# Side-chain replacements in a nanobody against a receiver domain protein

The target is a cyclic-phosphate processing Receiver domain-containing protein from Burkholderiaceae, and the binder is a 116-residue nanobody.

Target sequence: MQYRLFIDDLRDPASPDWVVARNSAAAIELLETQGCPVEISFDHDLGGADTAIPVVRRLIDLDLDAGGTFIPDDFHFTVHSANPVGRENILELLSRYLVFRVEQPGA

Starting nanobody: QLQLVESGGGLVQAGGSMRLSCAASGTVTFDWSGWHRQAPGKQRELVAKIHRGTPSYDDSVKGRFTISRDNTKNTVYLQMNSLKVEDTAVYYCAAIKITNSFQVYWGQGTQVTVSS

Co-folded model of the target and the binder:
Amino acid sequence: MQYRLFIDDLRDPASPDWVVARNSAAAIELLETQGCPVEISFDHDLGGADTAIPVVRRLIDLDLDAGGTFIPDDFHFTVHSANPVGRENILELLSRYLVFRVEQPGA
Amino acid sequence: QLQLVESGGGLVQAGGSMRLSCAASGTVTFDWSGWHRQAPGKQRELVAKIHRGTPSYDDSVKGRFTISRDNTKNTVYLQMNSLKVEDTAVYYCAAIKITNSFQVYWGQGTQVTVSS
């Protein structure tokens, strides 16, 4: 099932077309039960000590387990966080993985 | 600087066996480890990987090659049995560490030559 995932503990997406996860655990459960969405919009800070970093790590782990076939080829993501360090960490981590996947197919 | 160093390559007759080792120069635990090979005139291809304890293999080596990891020595092995001339290649180990960044490490490669 194709879906778009909006990860934010407080805010709602601009459109009703998004599935919303309010914390990292809920987002990870969606990845594990529903597959990779075609799009993710990440906030970084998800309340208390919770962040989206575990979600990015889980996404990469699932794709590595599947030999680069869990994340669809037309997948894209954005980061809507106001936290500049958190935003950069998500961008760097996921973008570097996706570049690695293009350069080393089957990983 | 973290380095991966391959060893165990060399010349072997077809049908023989060889074990490659890939030692890391630190105490870093990796999330993913793998062996690639590059034969003359060909693109580098993934041969075997291990991720979270689960190995996976290219179809061309299934049943003949075994990847394993010794965490006490921070070393990844590739046991190669029933070697064929077409297994001749430079073998490279690779490892991935995932923290707040995505880091990939490559070894320098070790030659495996299988003679008929």

The site is largely helical, with one stretch of the target running from Arg57 to Gly67 and another from Glu92 into a loop near the C-terminus. It presents hydrophobic side chains (Ile60, Leu64, Tyr97, Phe100) among charged ones (Asp61, Asp65, Arg96).

Numbering is sequential along each chain and follows no antibody scheme. Each variant is built from, and compared with, the best design so far, called the reference. All structures and binding outcomes here are computed, and none has been measured.

## 1. Phe102Met

Phe102, in the nanobody's CDR3, rests against target Ile60, Arg96, Tyr97 and Phe100. Phe102Met seems to diminish predicted affinity, so the reference stands. Methionine keeps the other contacts but loses Ile60, and its flexible chain may fill this space less well than the ring.

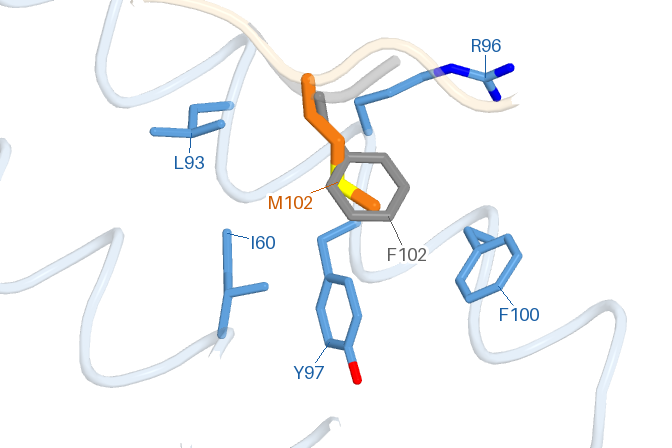
Phe102Met, with the old side chain in gray, the new in orange, and target Ile60, Leu93, Arg96, Tyr97 and Phe100 in blue. Each close-up shows one of several predicted models, with close polar atoms joined by dashes; the text counts only contacts that most of the models share.

## 2. Ile96Val and Val104Trp

Both original CDR3 residues lie against target Phe100. Should these replacements be made, recognition of the target is predicted to improve, and both are carried forward. Val96 retains its contact, while Trp104 covers target Arg96, Val99 and Phe100 and hydrogen-bonds to Glu103. The broader surface may help, although neither replacement is tested alone.

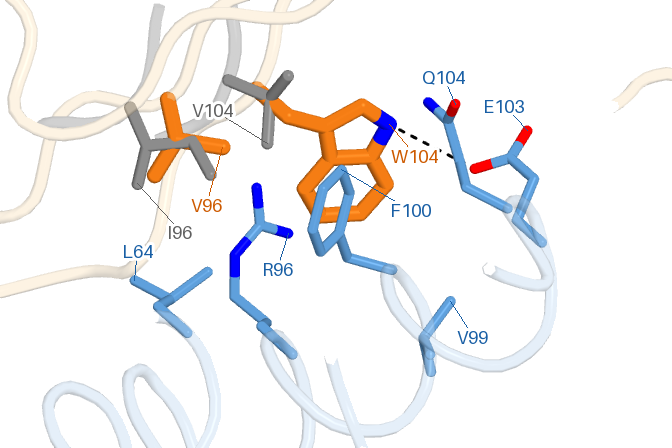
Val104Trp and Ile96Val beside target Leu64, Arg96, Val99, Phe100 and Glu103.

## 3. His51Lys and Phe102Asp

His51, in CDR2, hydrogen-bonds to target Asp61 and Asp65, while Phe102 sits among target Ile60, Leu93, Arg96, Tyr97 and Phe100. Versus the reference, this variant is predicted to be much the weaker binder and is dropped. No reliable bound arrangement emerges. Burying a carboxylate and disturbing the histidine's hydrogen bonds are both plausible costs.

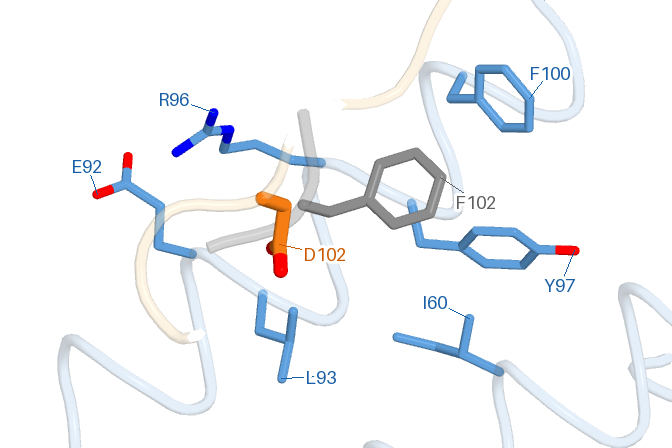
Phe102Asp among target Ile60, Leu93, Arg96, Tyr97 and Phe100.

## 4. Trp32Val and Val96Asn

Trp32, in CDR1, contacts target Leu64 and Phe100, and Val96 also meets Phe100. The pair seems to diminish predicted affinity sharply and is discarded. The nanobody cannot be placed with confidence, perhaps because shrinking one side chain and making the other polar leaves this hydrophobic patch poorly covered.

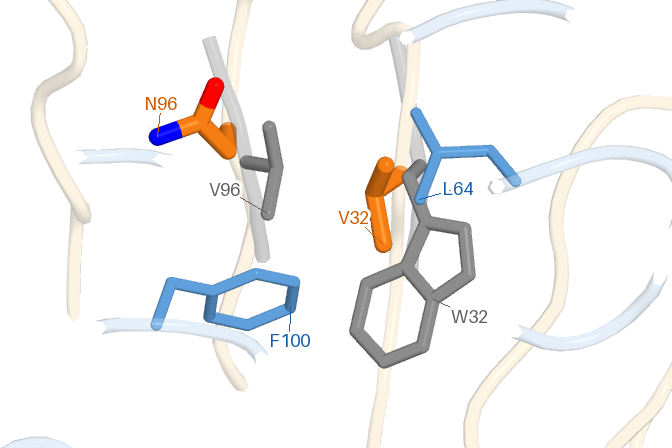
Trp32Val and Val96Asn near target Leu64 and Phe100.

## 5. Lys49Asn

Lys49, in CDR2, donates a hydrogen bond to the backbone of target Leu64. Should it become asparagine, recognition is expected to improve, making this variant the reference. Asn49 only grazes Leu64, while framework residues Leu46 and Trp106 gain contacts with target Gly67 and Phe100, respectively. Removing a long, charged side chain may let the framework settle closer.

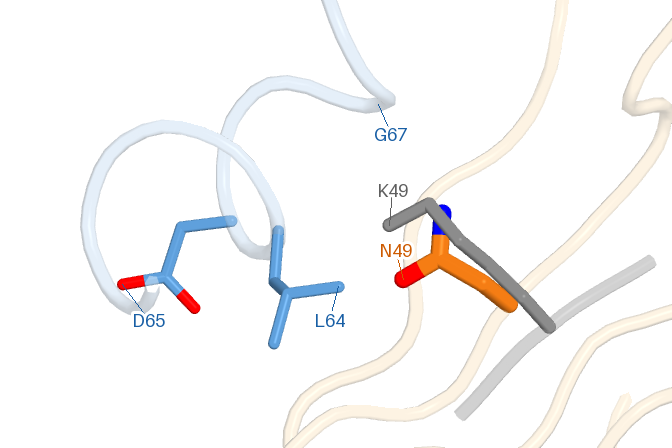
Lys49Asn beside target Leu64, Asp65 and Gly67.

## 6. Phe102Ile and Trp104Ala

Phe102 spans target Ile60, Leu93, Arg96, Tyr97 and Phe100, and Trp104 covers target Arg96, Val99, Phe100 and Glu103. Versus the reference, the variant is modelled as the stronger binder, and both replacements are kept.

The new residues touch less: Ile102 meets Arg96 and Tyr97, and Ala104 only Phe100. Elsewhere some contacts disappear, but nanobody Trp32 gains a hydrogen bond to target Asp65, and Val96 and Ile98 reach target Leu64 and Ile60, respectively. A slimmer CDR3 may seat its neighbours better, an effect attributable only to the pair.

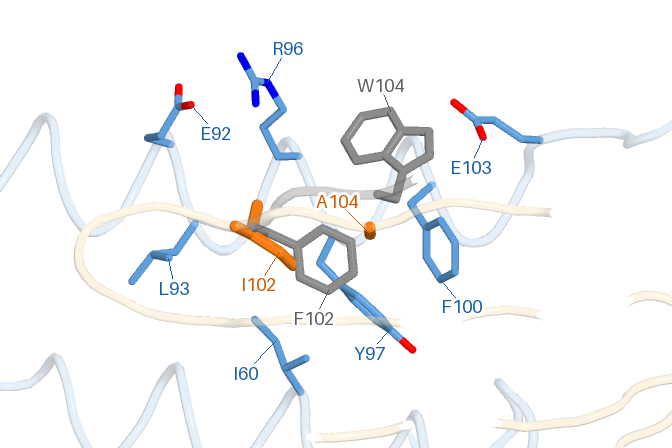
Phe102Ile and Trp104Ala with target Ile60, Arg96, Tyr97, Phe100 and Glu103.

## 7. Thr99Asn

Thr99, in CDR3, hydrogen-bonds through its backbone to target Arg57. Thr99Asn seems to leave predicted affinity about intact, so threonine stays. Asparagine makes the same main-chain bond, which probably explains why the side chain matters little.

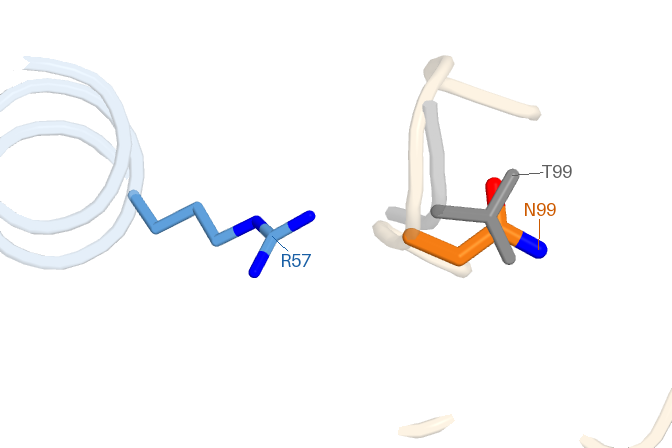
Thr99Asn beside target Arg57.

## 8. Trp32Leu and Asn100Asp

Trp32 lies on target Leu64 and hydrogen-bonds to Asp65, whereas Asn100, in CDR3, merely brushes target Arg57 and Leu93. Should both be replaced, recognition is predicted to deteriorate greatly, and neither change is kept.

Leu32 still meets Leu64 but cannot supply the hydrogen bond, and Asp100 remains peripheral. The nanobody shifts, and its framework Arg44 loses hydrogen bonds to the target backbone at Arg101 and Glu103. Losing the indole is the likelier cause, though the added charge may contribute.

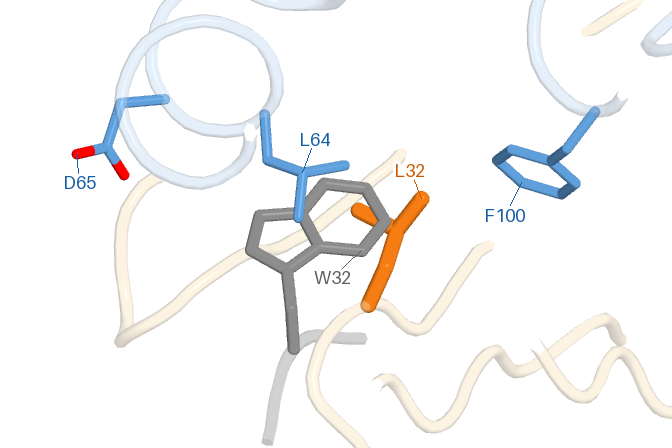
Trp32Leu near target Leu64, Asp65 and Phe100.

## 9. Asn49Asp and Ile102Val

Asn49 makes slight contact with target Asp65, and Ile102 leans on target Arg96 and Tyr97. Versus the reference, this variant is expected to be the weaker binder and is set aside. Asp49 grazes target Leu64 and Val102 adds contacts with target Glu92 and Leu93, but nanobody Trp32 loses its bond to Asp65. A carboxylate near that acidic residue may be unfavorable, though valine could share the blame.

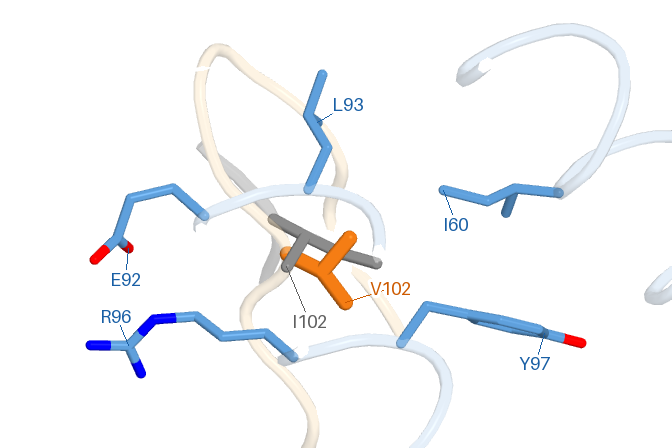
Ile102Val among target Glu92, Leu93, Arg96 and Tyr97.

## 10. Trp32Thr

Trp32 offers a broad ring to target Leu64 and a hydrogen bond to Asp65. Trp32Thr seems to diminish predicted affinity severely, so tryptophan stays. No dependable placement of the nanobody is found. This replacement isolates position 32, where threonine is probably too short to do either job.

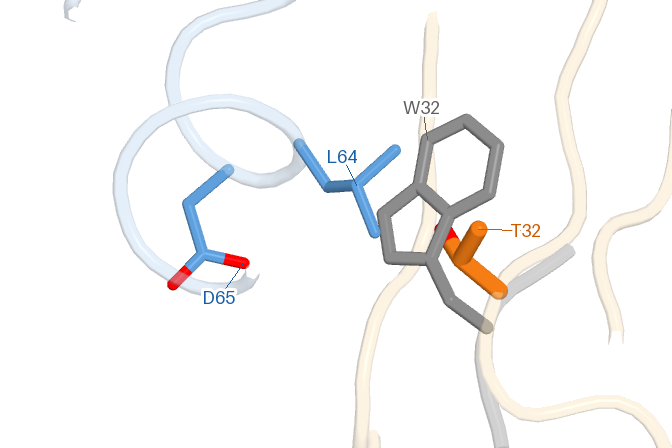
Trp32Thr beside target Leu64 and Asp65.

## 11. Asn49Lys and Val96Ile

Asn49 scarcely reaches target Asp65, while Val96 contacts target Leu64 and Phe100. Should both revert to their starting residues, recognition is predicted to deteriorate, and the reference holds. Lys49 forms a salt bridge with Asp65, and Ile96 keeps both hydrophobic partners. These contacts do not explain the decline, although it agrees with the preference for asparagine in variant 5.

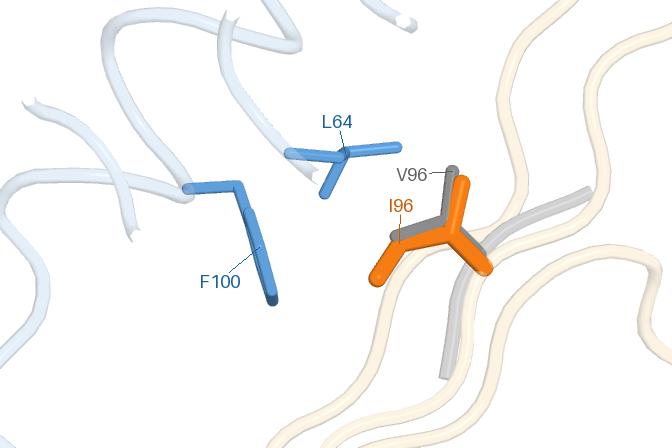
Val96Ile with target Leu64 and Phe100.

## 12. Ser101Asn and Ile102Leu

In CDR3, Ser101 skims target Leu93, and Ile102 contacts target Arg96 and Tyr97. Versus the reference, the variant is modelled as a roughly equal binder and is not adopted. Both new residues keep those contacts, suggesting that leucine can stand in for the similarly sized isoleucine.

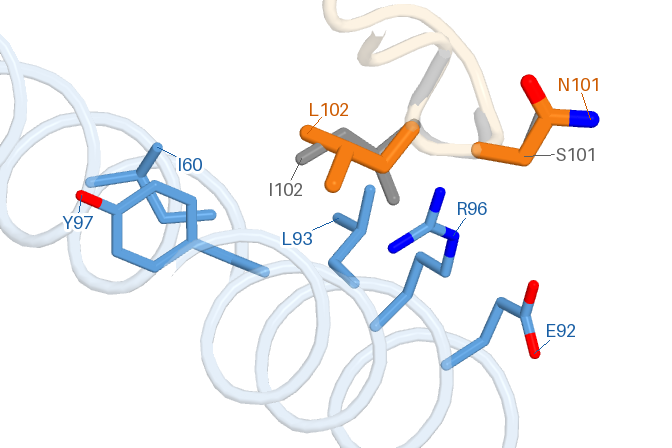
Ile102Leu and Ser101Asn near target Leu93, Arg96 and Tyr97.

## 13. Val96Ile and Ala104Val

Val96 touches target Leu64 and Phe100, and Ala104 also meets Phe100. Enlarging both seems to diminish predicted affinity greatly, so the smaller residues remain. Val104 adds target Arg96, but Ile96 loses Leu64, and the nanobody's Trp32 and Arg44 lose hydrogen bonds to target Asp65 and Arg101, respectively. The combined bulk around Phe100 may push the neighbouring contacts out of position.

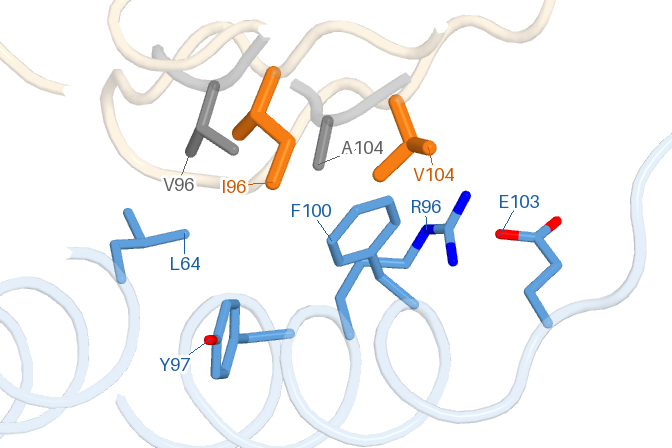
Val96Ile and Ala104Val with target Leu64, Arg96 and Phe100.

## 14. Thr99Ala and Tyr105Arg

The backbone of Thr99 bonds to target Arg57, and Tyr105, also in CDR3, lightly touches target Phe100. Should both replacements be made, recognition is expected to continue essentially unaltered, and the reference is retained. Ala99 preserves the bond and Arg105 stays marginal, so neither side chain appears important. Nanobody Ala94 gains a contact with Phe100 without evident benefit.

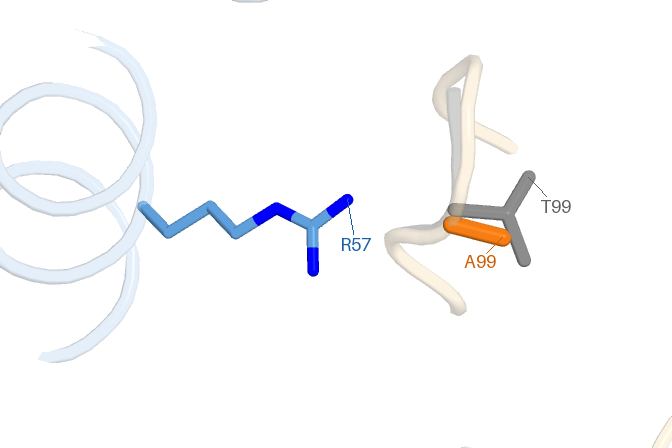
Thr99Ala beside target Arg57.

## 15. Ser101Gly

Ser101 makes only glancing contact with target Leu93. Versus the reference, the Ser101Gly variant is predicted to bind about equally well, and serine stays. Glycine is just as peripheral, suggesting that the hydroxyl contributes little.

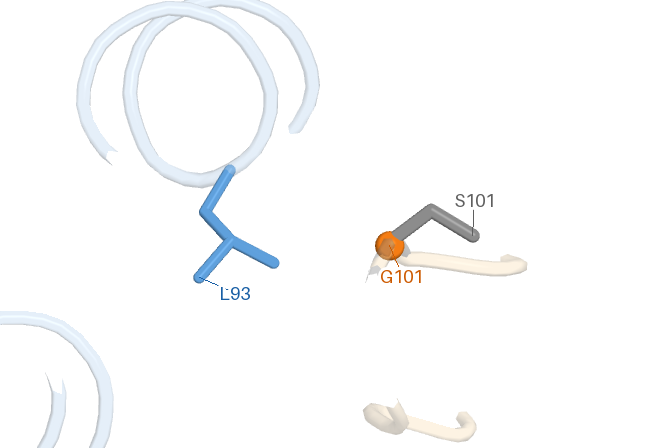
Ser101Gly beside target Leu93.

## 16. Asn100Ile

Nanobody Asn100 just reaches target Arg57 and Leu93. Asn100Ile seems to leave predicted affinity essentially intact and is not carried forward. Isoleucine brushes those residues and target Asn89, probably burying too little surface to matter.

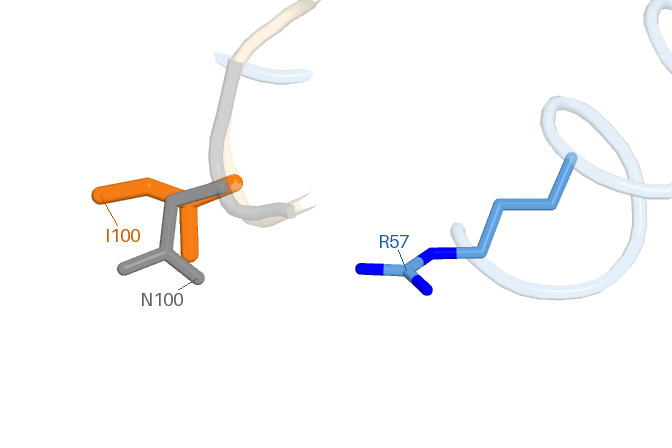
Asn100Ile near target Arg57.

## What the predictions favor

The best design is variant 6, which carries Lys49Asn, Ile96Val, Phe102Ile and Val104Ala relative to the start. It is predicted to bind far better than the starting nanobody, with a confidently modelled interface.

Final sequence: QLQLVESGGGLVQAGGSMRLSCAASGTVTFDWSGWHRQAPGKQRELVANIHRGTPSYDDSVKGRFTISRDNTKNTVYLQMNSLKVEDTAVYYCAAVKITNSIQAYWGQGTQVTVSS

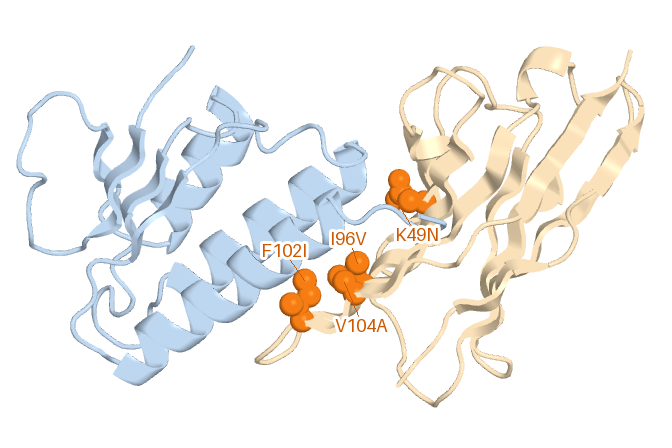
The final complex, with the target in pale blue, the nanobody in pale orange, and side chains that differ from the start as orange spheres.

The predictions favor tryptophan at nanobody position 32, where it covers target Leu64 and hydrogen-bonds to Asp65. Nearby, His51 and Arg52 engage the target's acidic patch at Asp61 and Asp65, although neither is varied alone. Neutral asparagine is preferred to lysine at position 49.

In CDR3, they favor small hydrophobic residues, Val96 and Ala104, against target Phe100, combined with isoleucine or leucine at 102 against target Arg96 and Tyr97. Nanobody Ile98 adds packing on target Arg57 and Ile60, while framework Arg44, Tyr92 and Trp106 hold the target from Phe100 to Pro105. Nanobody positions 99, 100, 101 and 105 each tolerate some change.

The changes to avoid are a smaller residue at 32 and, judging from paired replacements, polarity at 96, negative charge at 49 or 102, lysine at 51, and enlarging 96 and 104 together. Across these predictions, extra contacts at one position seem to count for less than the fit of the whole interface.